# Interface mutations in a nanobody designed against acylphosphatase

Target, acylphosphatase: MNDTKAVNALISGKVQGVWYRAWTVDEARKRGLAGWVRNRKDGTVEAVFAGPAEQVDDMVQACHQGPPLAKVAGVAVTPASSPHGESFEQRSTY

Starting nanobody (the binder), numbered sequentially along the chain: EVQLVESGGGLVQAGGSLRLSCAASGSLTFDGASRWYRQAPGKQRELVASIWANGKTHYVDSVKGRFTISRDNAENTLYLQMNSLKPEDTAVYYCYDQEVKGIGKTYWGQGTQVTVSS

Modelled complex:
């Protein structure tokens, strides 16, 4: 039986212009997660991570650190609908 | 041409073992997280096992302790060792990989049939 979940993560702080999306794509793909990441016009980064709960939780924990130039103020996590497909992609700014 | 090719499936009696292989051709390497899925007749495709870039593994509950995912970078091959097979494991097994860098191209194998008789 699957122990999978999907979450929306809204990441605040100095998180745009610091390679956060590129970092997120790499780290999610290394964990075999499905979903996507995008910048939002309000300055936050939004992501959906879907997959085994352990891999999702590990990814969310990594988002608190982010890439070296990021200064993460918070990661707000809510349940999300599972994305279509198995891949992880970057999306355009919302 | 880059592709994934599964082999090693077949007919086996319950309690038996099979080792599935997924060979990558061309420039594809298993540098990220690689996965095995399976699809039984009339069911949706489900994740069976994954191996992360750092070597950590995940298994669905129904196969824990019986199946082992591994990869051999020198042979550019992903494996699934299946022990203590049950009729419920009957399915077409697929390997899947997404490249970490760039546009992140995705690859699916064509599948290999595993049939477990009681």

All structures and outcomes here are computed, not measured, with each effect inferred by comparing predicted complexes.

## CDR3 and the surrounding surface

Assuming the starting binder, the first template, acquires E to P at position 99, K to R at position 101 and T to S at position 106, its complex is predicted to be far less stable. In the template, K101 forms a salt bridge with target D26, while E99 and T106 only graze target R29 and S87, respectively. The mutant cannot be placed reliably on the target. Arginine keeps the charge and proline could distort CDR3, but the effects cannot be separated.

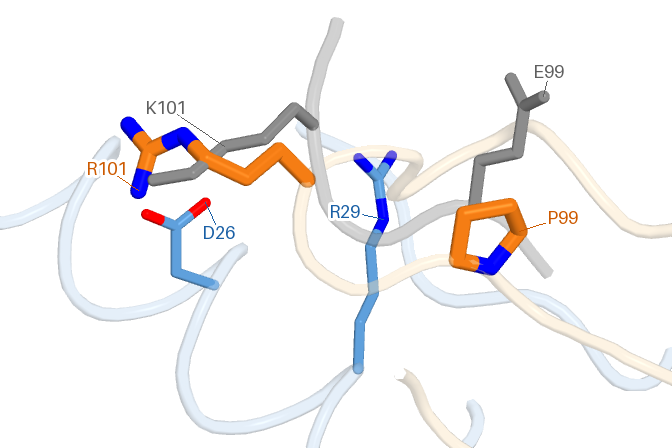
K to R at position 101 and E to P at position 99, overlaid on the template's pose near target D26 and R29, with old side chains gray, new ones orange and target residues blue. Only one of the repeated predictions is pictured each time, with dashes for its possible hydrogen bonds; a bond that most other predictions lack is treated as absent in the text.

The mutant with S to Y at position 50, in CDR2, is predicted to be roughly affinity-neutral. S50 makes no lasting contact, whereas tyrosine reaches target G32 and P52 and hydrogen-bonds to the G32 backbone. Binder D61 also meets target M1, but binder A53 loses its backbone hydrogen bond and packing with target K30. Gains and losses appear to cancel, and the template is kept.

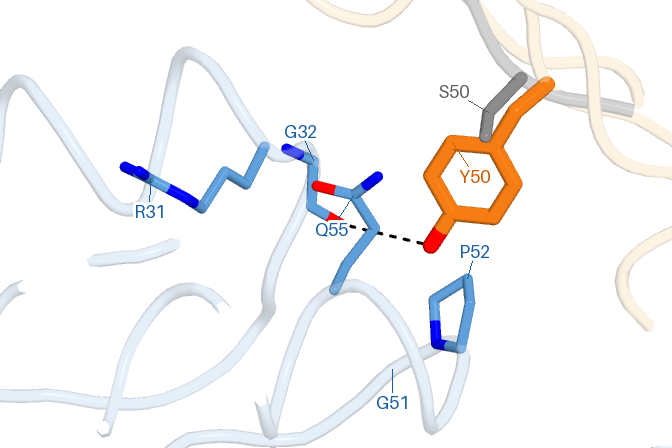
S to Y at position 50, with target R31, G32, P52 and Q55.

Combining A to V at position 33, Y to F at position 96 and G to R at position 102 gives a large predicted regression. In the template, A33 of CDR1 skims target residues R29 through G32, Y96 rests against target E86, and the G102 backbone hydrogen-bonds to target R29. No dependable binding mode emerges for the mutant. Added bulk at 33 or 102 could be responsible, as could the missing hydroxyl at 96.

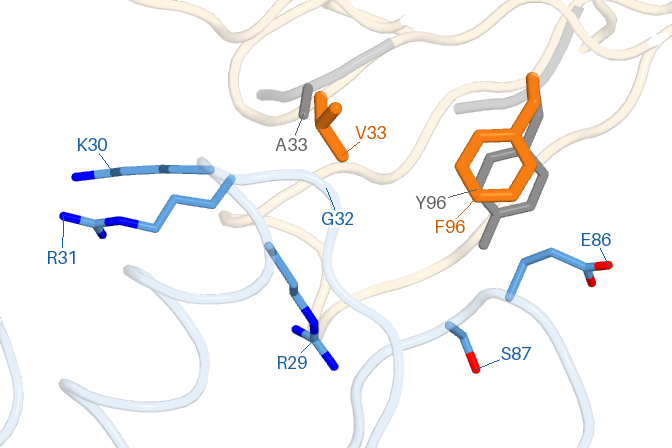
A to V at position 33 and Y to F at position 96, overlaid on the template's pose beside target R29 through G32, E86 and S87.

Against the template, G to N at position 102 alone gives far weaker predicted binding. The mutant's position on the target is too uncertain to assign contacts. Glycine can adopt backbone angles that are costly for other residues, and this freedom may help the template's CDR3 present its backbone to target R29.

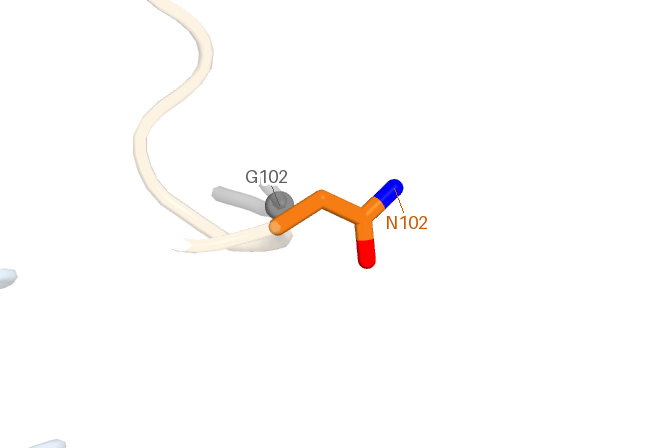
G to N at position 102, with no target residue near enough to be drawn.

With W to F at position 52, Y to W at position 96 and I to T at position 103, the modelled complex is less stable. F52 keeps tryptophan's contacts with target R31 and Q55 and adds G32 and P52. However, W96 does not hold tyrosine's contact with target E86, and T103 loses the backbone hydrogen bond to target R29.

Nearby, binder R35 trades its bond to the E86 backbone for a salt bridge and stops packing against target G32. Binder Y37 switches from packing against E86 to hydrogen bonding with it. The losses may outweigh the gains, but no single mutation can be blamed.

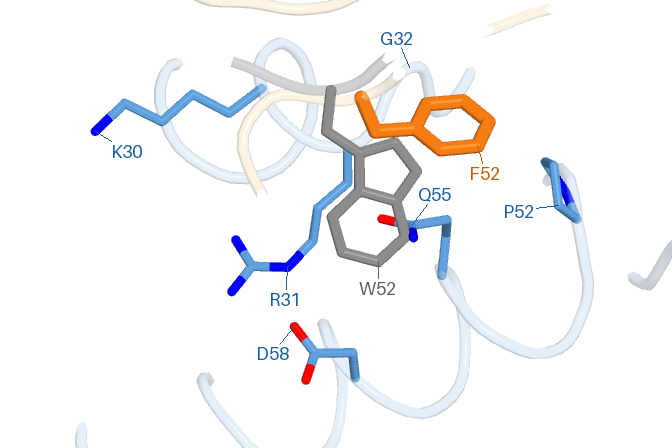
W to F at position 52, with target K30, R31, G32, P52 and Q55.

The mutant carrying G to Q at position 102 is classed as strongly affinity-reducing in the prediction. Again no credible complex emerges, so the fate of the backbone bond to target R29 is unknown. Asparagine and glutamine fare alike, suggesting that this version of the loop depends on glycine's small size or flexibility.

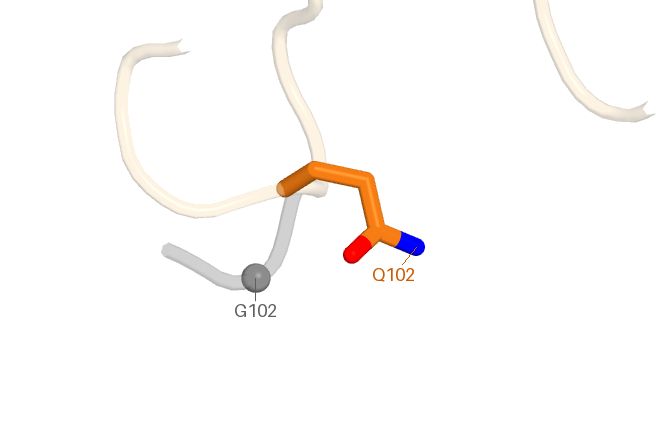
G to Q at position 102, with no target residue within drawing range.

R to L at position 35, Y to L at position 96 and V to I at position 100 together mark a steep predicted decline. Each replaces an interface residue. R35 of CDR1 hydrogen-bonds to the backbones of target G32 and E86, and Y96 lies against E86. V100 fits against D26 and K30 of a target helix, with its backbone bonded to R29. The mutant's placement is unresolved. Leucine cannot supply arginine's side-chain hydrogen bonds, which is one plausible cause among several.

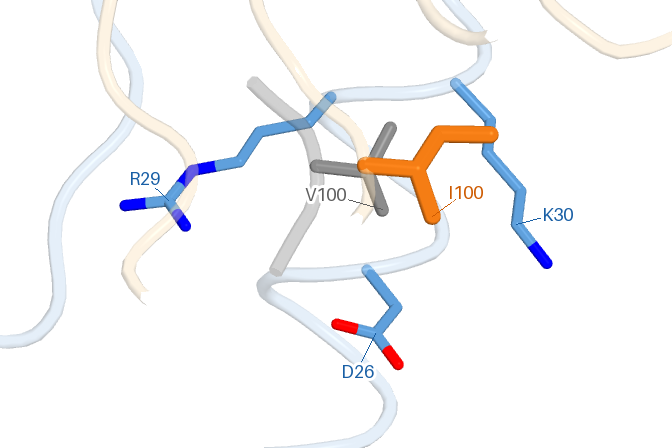
V to I at position 100, overlaid on the template's pose near target D26, R29 and K30.

## CDR2 and the patch around target P52

Relative to the template, A to Q at position 53, H to W at position 58 and I to D at position 103 give stronger predicted binding. Q53 preserves alanine's packing and backbone hydrogen bond with target K30. Where H58 meets only target P52, the larger W58 also covers target N2 and T4 and hydrogen-bonds to the N2 backbone.

Binder positions 102 and 103 both lose their backbone bonds to target R29, and D103 only brushes R29 and E89. The broader aromatic contact at 58 is a plausible source of the gain, although it is not tested alone. All three mutations are carried into the new template.

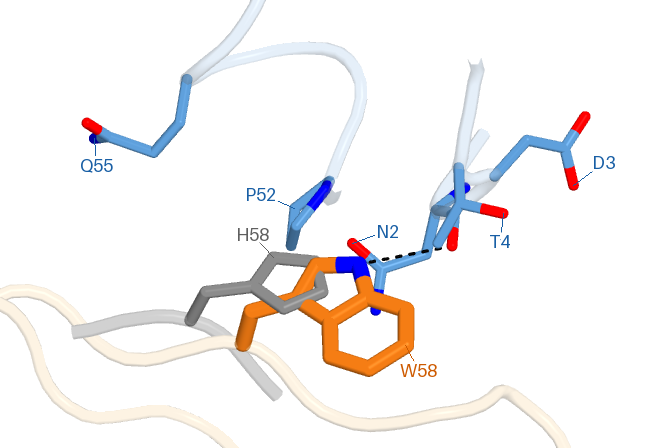
H to W at position 58, with target N2, D3, T4, P52 and Q55.

If this template acquires W to F at position 52, the complex is predicted to be more stable. Here W52 touches target R31, P52, E54 and Q55 and hydrogen-bonds to the R31 backbone. Phenylalanine keeps the packing with R31, P52 and Q55 but gives up the rest. Binder R35 also stops packing against target G32, and binder L47 leaves target P52.

These losses do not explain the gain, though a smaller nonpolar ring may simply fit better. The same mutation appeared earlier in a poorer mutant, with different partners and on a different template. F52 is now carried forward.

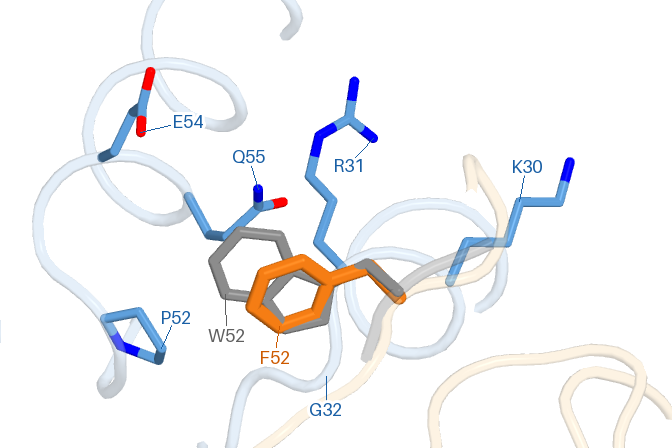
W to F at position 52, with target K30, R31, G32, P52, E54 and Q55.

The mutant with R to L at position 35, F to L at position 52 and Y to D at position 96 is predicted to be sharply affinity-reducing. It has no well-defined placement on the target. It removes the side chain that bonds to the backbones of target G32 and E86, along with the ring lying against target R31, P52 and Q55. It also puts a negative charge where Y96 meets the acidic E86. Any of these could contribute.

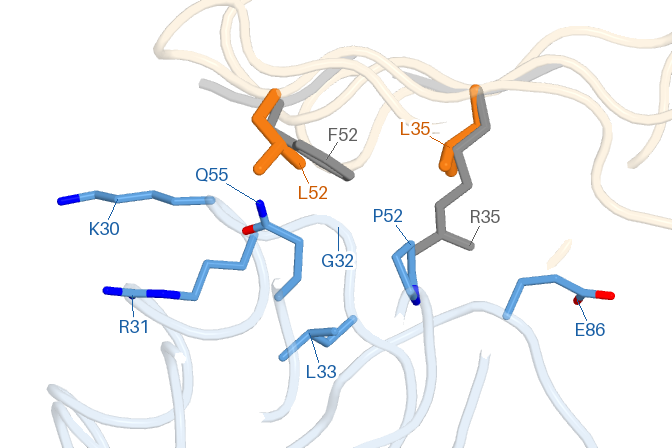
F to L at position 52 and R to L at position 35, overlaid on the template's pose near target R31, G32, P52, Q55 and E86.

F to E at position 52 falls far behind the template in the prediction. No trustworthy complex is obtained, even though target R31 might seem a partner for glutamate. The patch formed by target R31, P52 and Q55 probably favors a flat nonpolar surface, and a carboxylate would be costly to bury there.

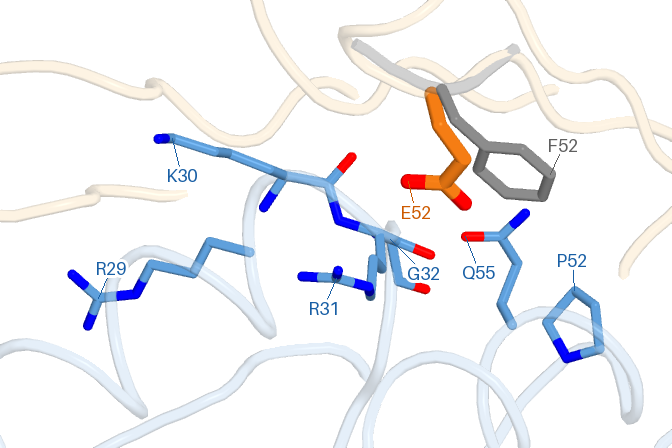
F to E at position 52, overlaid on the template's pose near target R31, G32, P52 and Q55.

## CDR1 and the neighboring loops

Compared with the template, R to K at position 35 gives about equivalent predicted binding. Lysine keeps the hydrogen bond to the target G32 backbone and packs against that residue, but loses the bond to the E86 backbone. Elsewhere, binder K56 gains a salt bridge with target E54. A long, positively charged hydrogen-bond donor seems sufficient here, and the template retains R35.

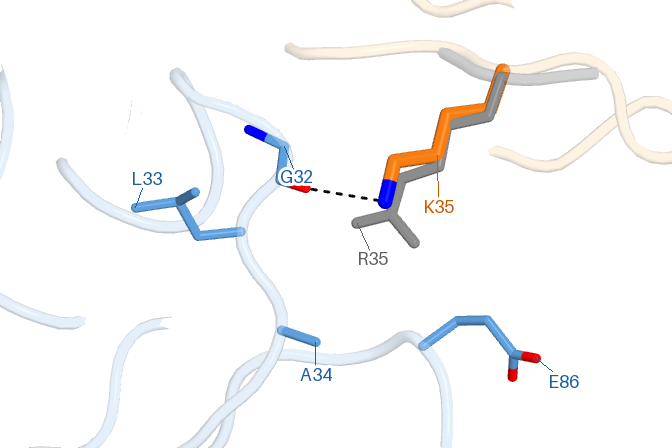
R to K at position 35, with target G32, L33, A34 and E86.

Given F to L at position 52, Q to R at position 53 and G to D at position 102, the complex is expected to be less stable. L52 still meets target R31 and Q55 but misses P52. R53 loses both the packing and the backbone bond with target K30, perhaps through repulsion between like charges. D102, like the glycine in this template, only grazes target R29.

New contacts from binder R35, L47 and K56 to target G32, P52 and E54, respectively, apparently do not compensate. The complex does remain defined, so glycine at 102 may matter less once its bond to R29 is gone.

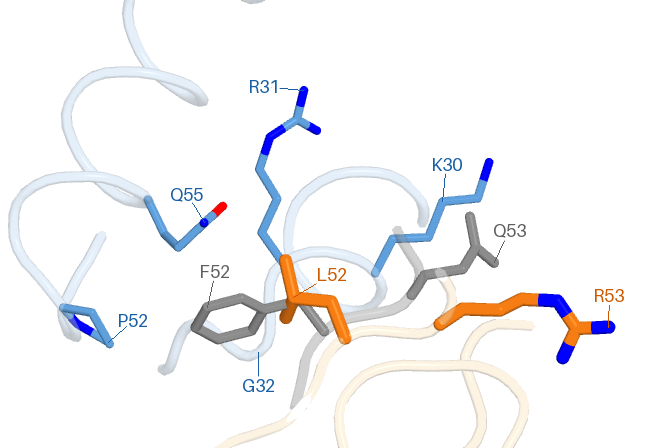
F to L at position 52 and Q to R at position 53, with target K30, R31, G32, P52 and Q55.

The mutant bearing R to I at position 35 is computed to be affinity-reducing. Isoleucine makes only glancing contact with target G32, and the hydrogen bonds to the G32 and E86 backbones disappear. Together with the lysine result, this suggests that the position needs a donor able to reach the target backbone.

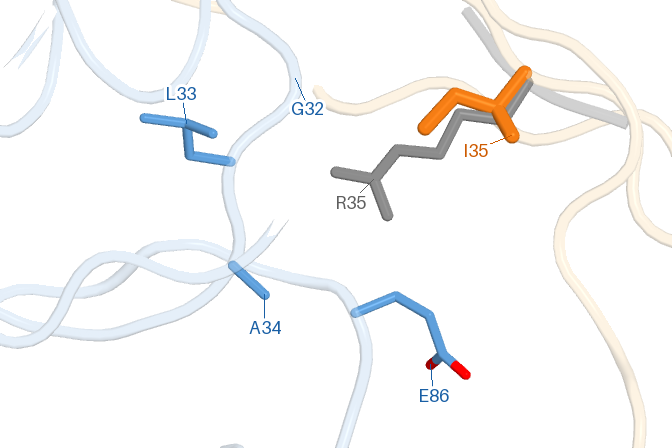
R to I at position 35, with target G32, L33, A34 and E86.

F to Y at position 52 is a predicted step down from the template. Tyrosine keeps contact with target R31 and Q55 but loses P52, although binder R35 gains packing with target G32 and binder K56 pairs with target E54. The added hydroxyl may shift the ring, consistent with a site that prefers a compact, wholly nonpolar aromatic group.

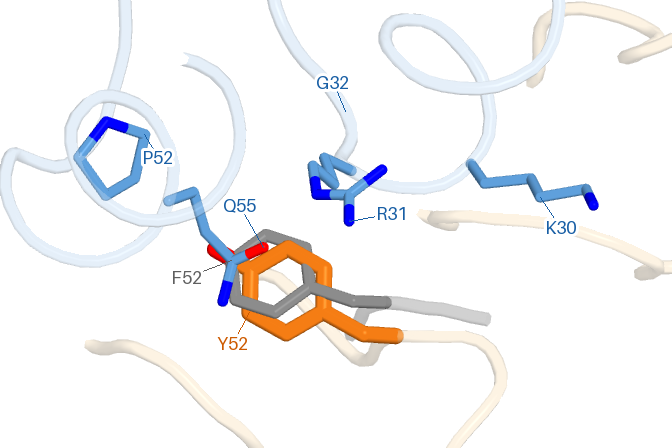
F to Y at position 52, with target K30, R31, G32, P52 and Q55.

Set against the template, Y to E at position 96, E to N at position 99 and G to Y at position 104 give much weaker predicted binding. In the template, Y96 contacts target E86, E99 skims target R29, and G104 lies at the margin of R29 and E89. The mutant cannot be positioned with any certainty. Charge repulsion at 96 and crowding at 104 are both possible, but neither is isolated.

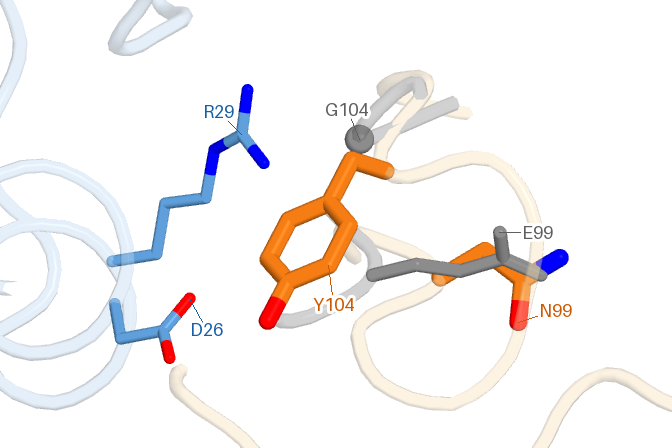
G to Y at position 104 and E to N at position 99, overlaid on the template's pose near target D26 and R29.

## The assembled interface

The best design carries W to F at position 52, A to Q at position 53, H to W at position 58 and I to D at position 103. It is predicted to bind far better than the starting nanobody, through a confidently modelled interface.

Final sequence: EVQLVESGGGLVQAGGSLRLSCAASGSLTFDGASRWYRQAPGKQRELVASIFQNGKTWYVDSVKGRFTISRDNAENTLYLQMNSLKPEDTAVYYCYDQEVKGDGKTYWGQGTQVTVSS

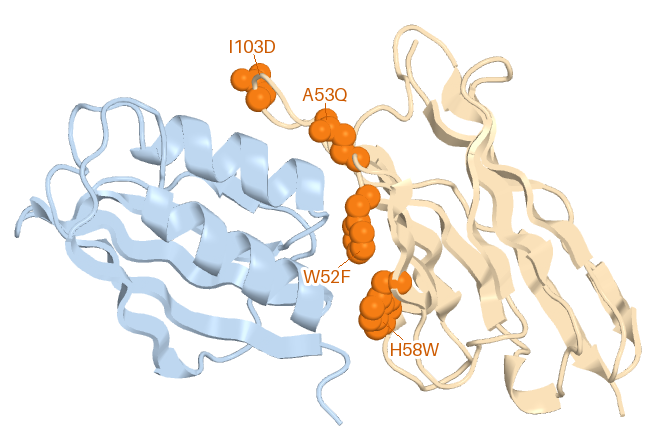
The whole final complex, with the target pale blue, the binder pale orange and side chains that differ from the start shown as orange spheres.

The predictions favor aromatic coverage of target P52 by CDR2. Phenylalanine is the best residue tried at binder position 52, where it also meets target R31 and Q55, while W58 spans target P52 and T4. Beside them, Q53 holds a backbone hydrogen bond to target K30. Position 35 favors arginine or lysine, either of which can bond to the target G32 backbone.

In CDR3, the favored design keeps V100 against the target helix at D26, R29 and K30, and K101 paired with D26. Q98 hydrogen-bonds to target E89 and the F88 backbone. Target E86 is surrounded by binder Y37, Y96 and W108 and forms a salt bridge with binder R45. These roles rest mainly on modelled contacts, since none of these positions is mutated alone.

The predictions disfavor glutamate or tyrosine at binder position 52, isoleucine at 35, and replacing G102 while its backbone engages target R29. Every mutant that replaces Y96 also fares worse, though always alongside other mutations.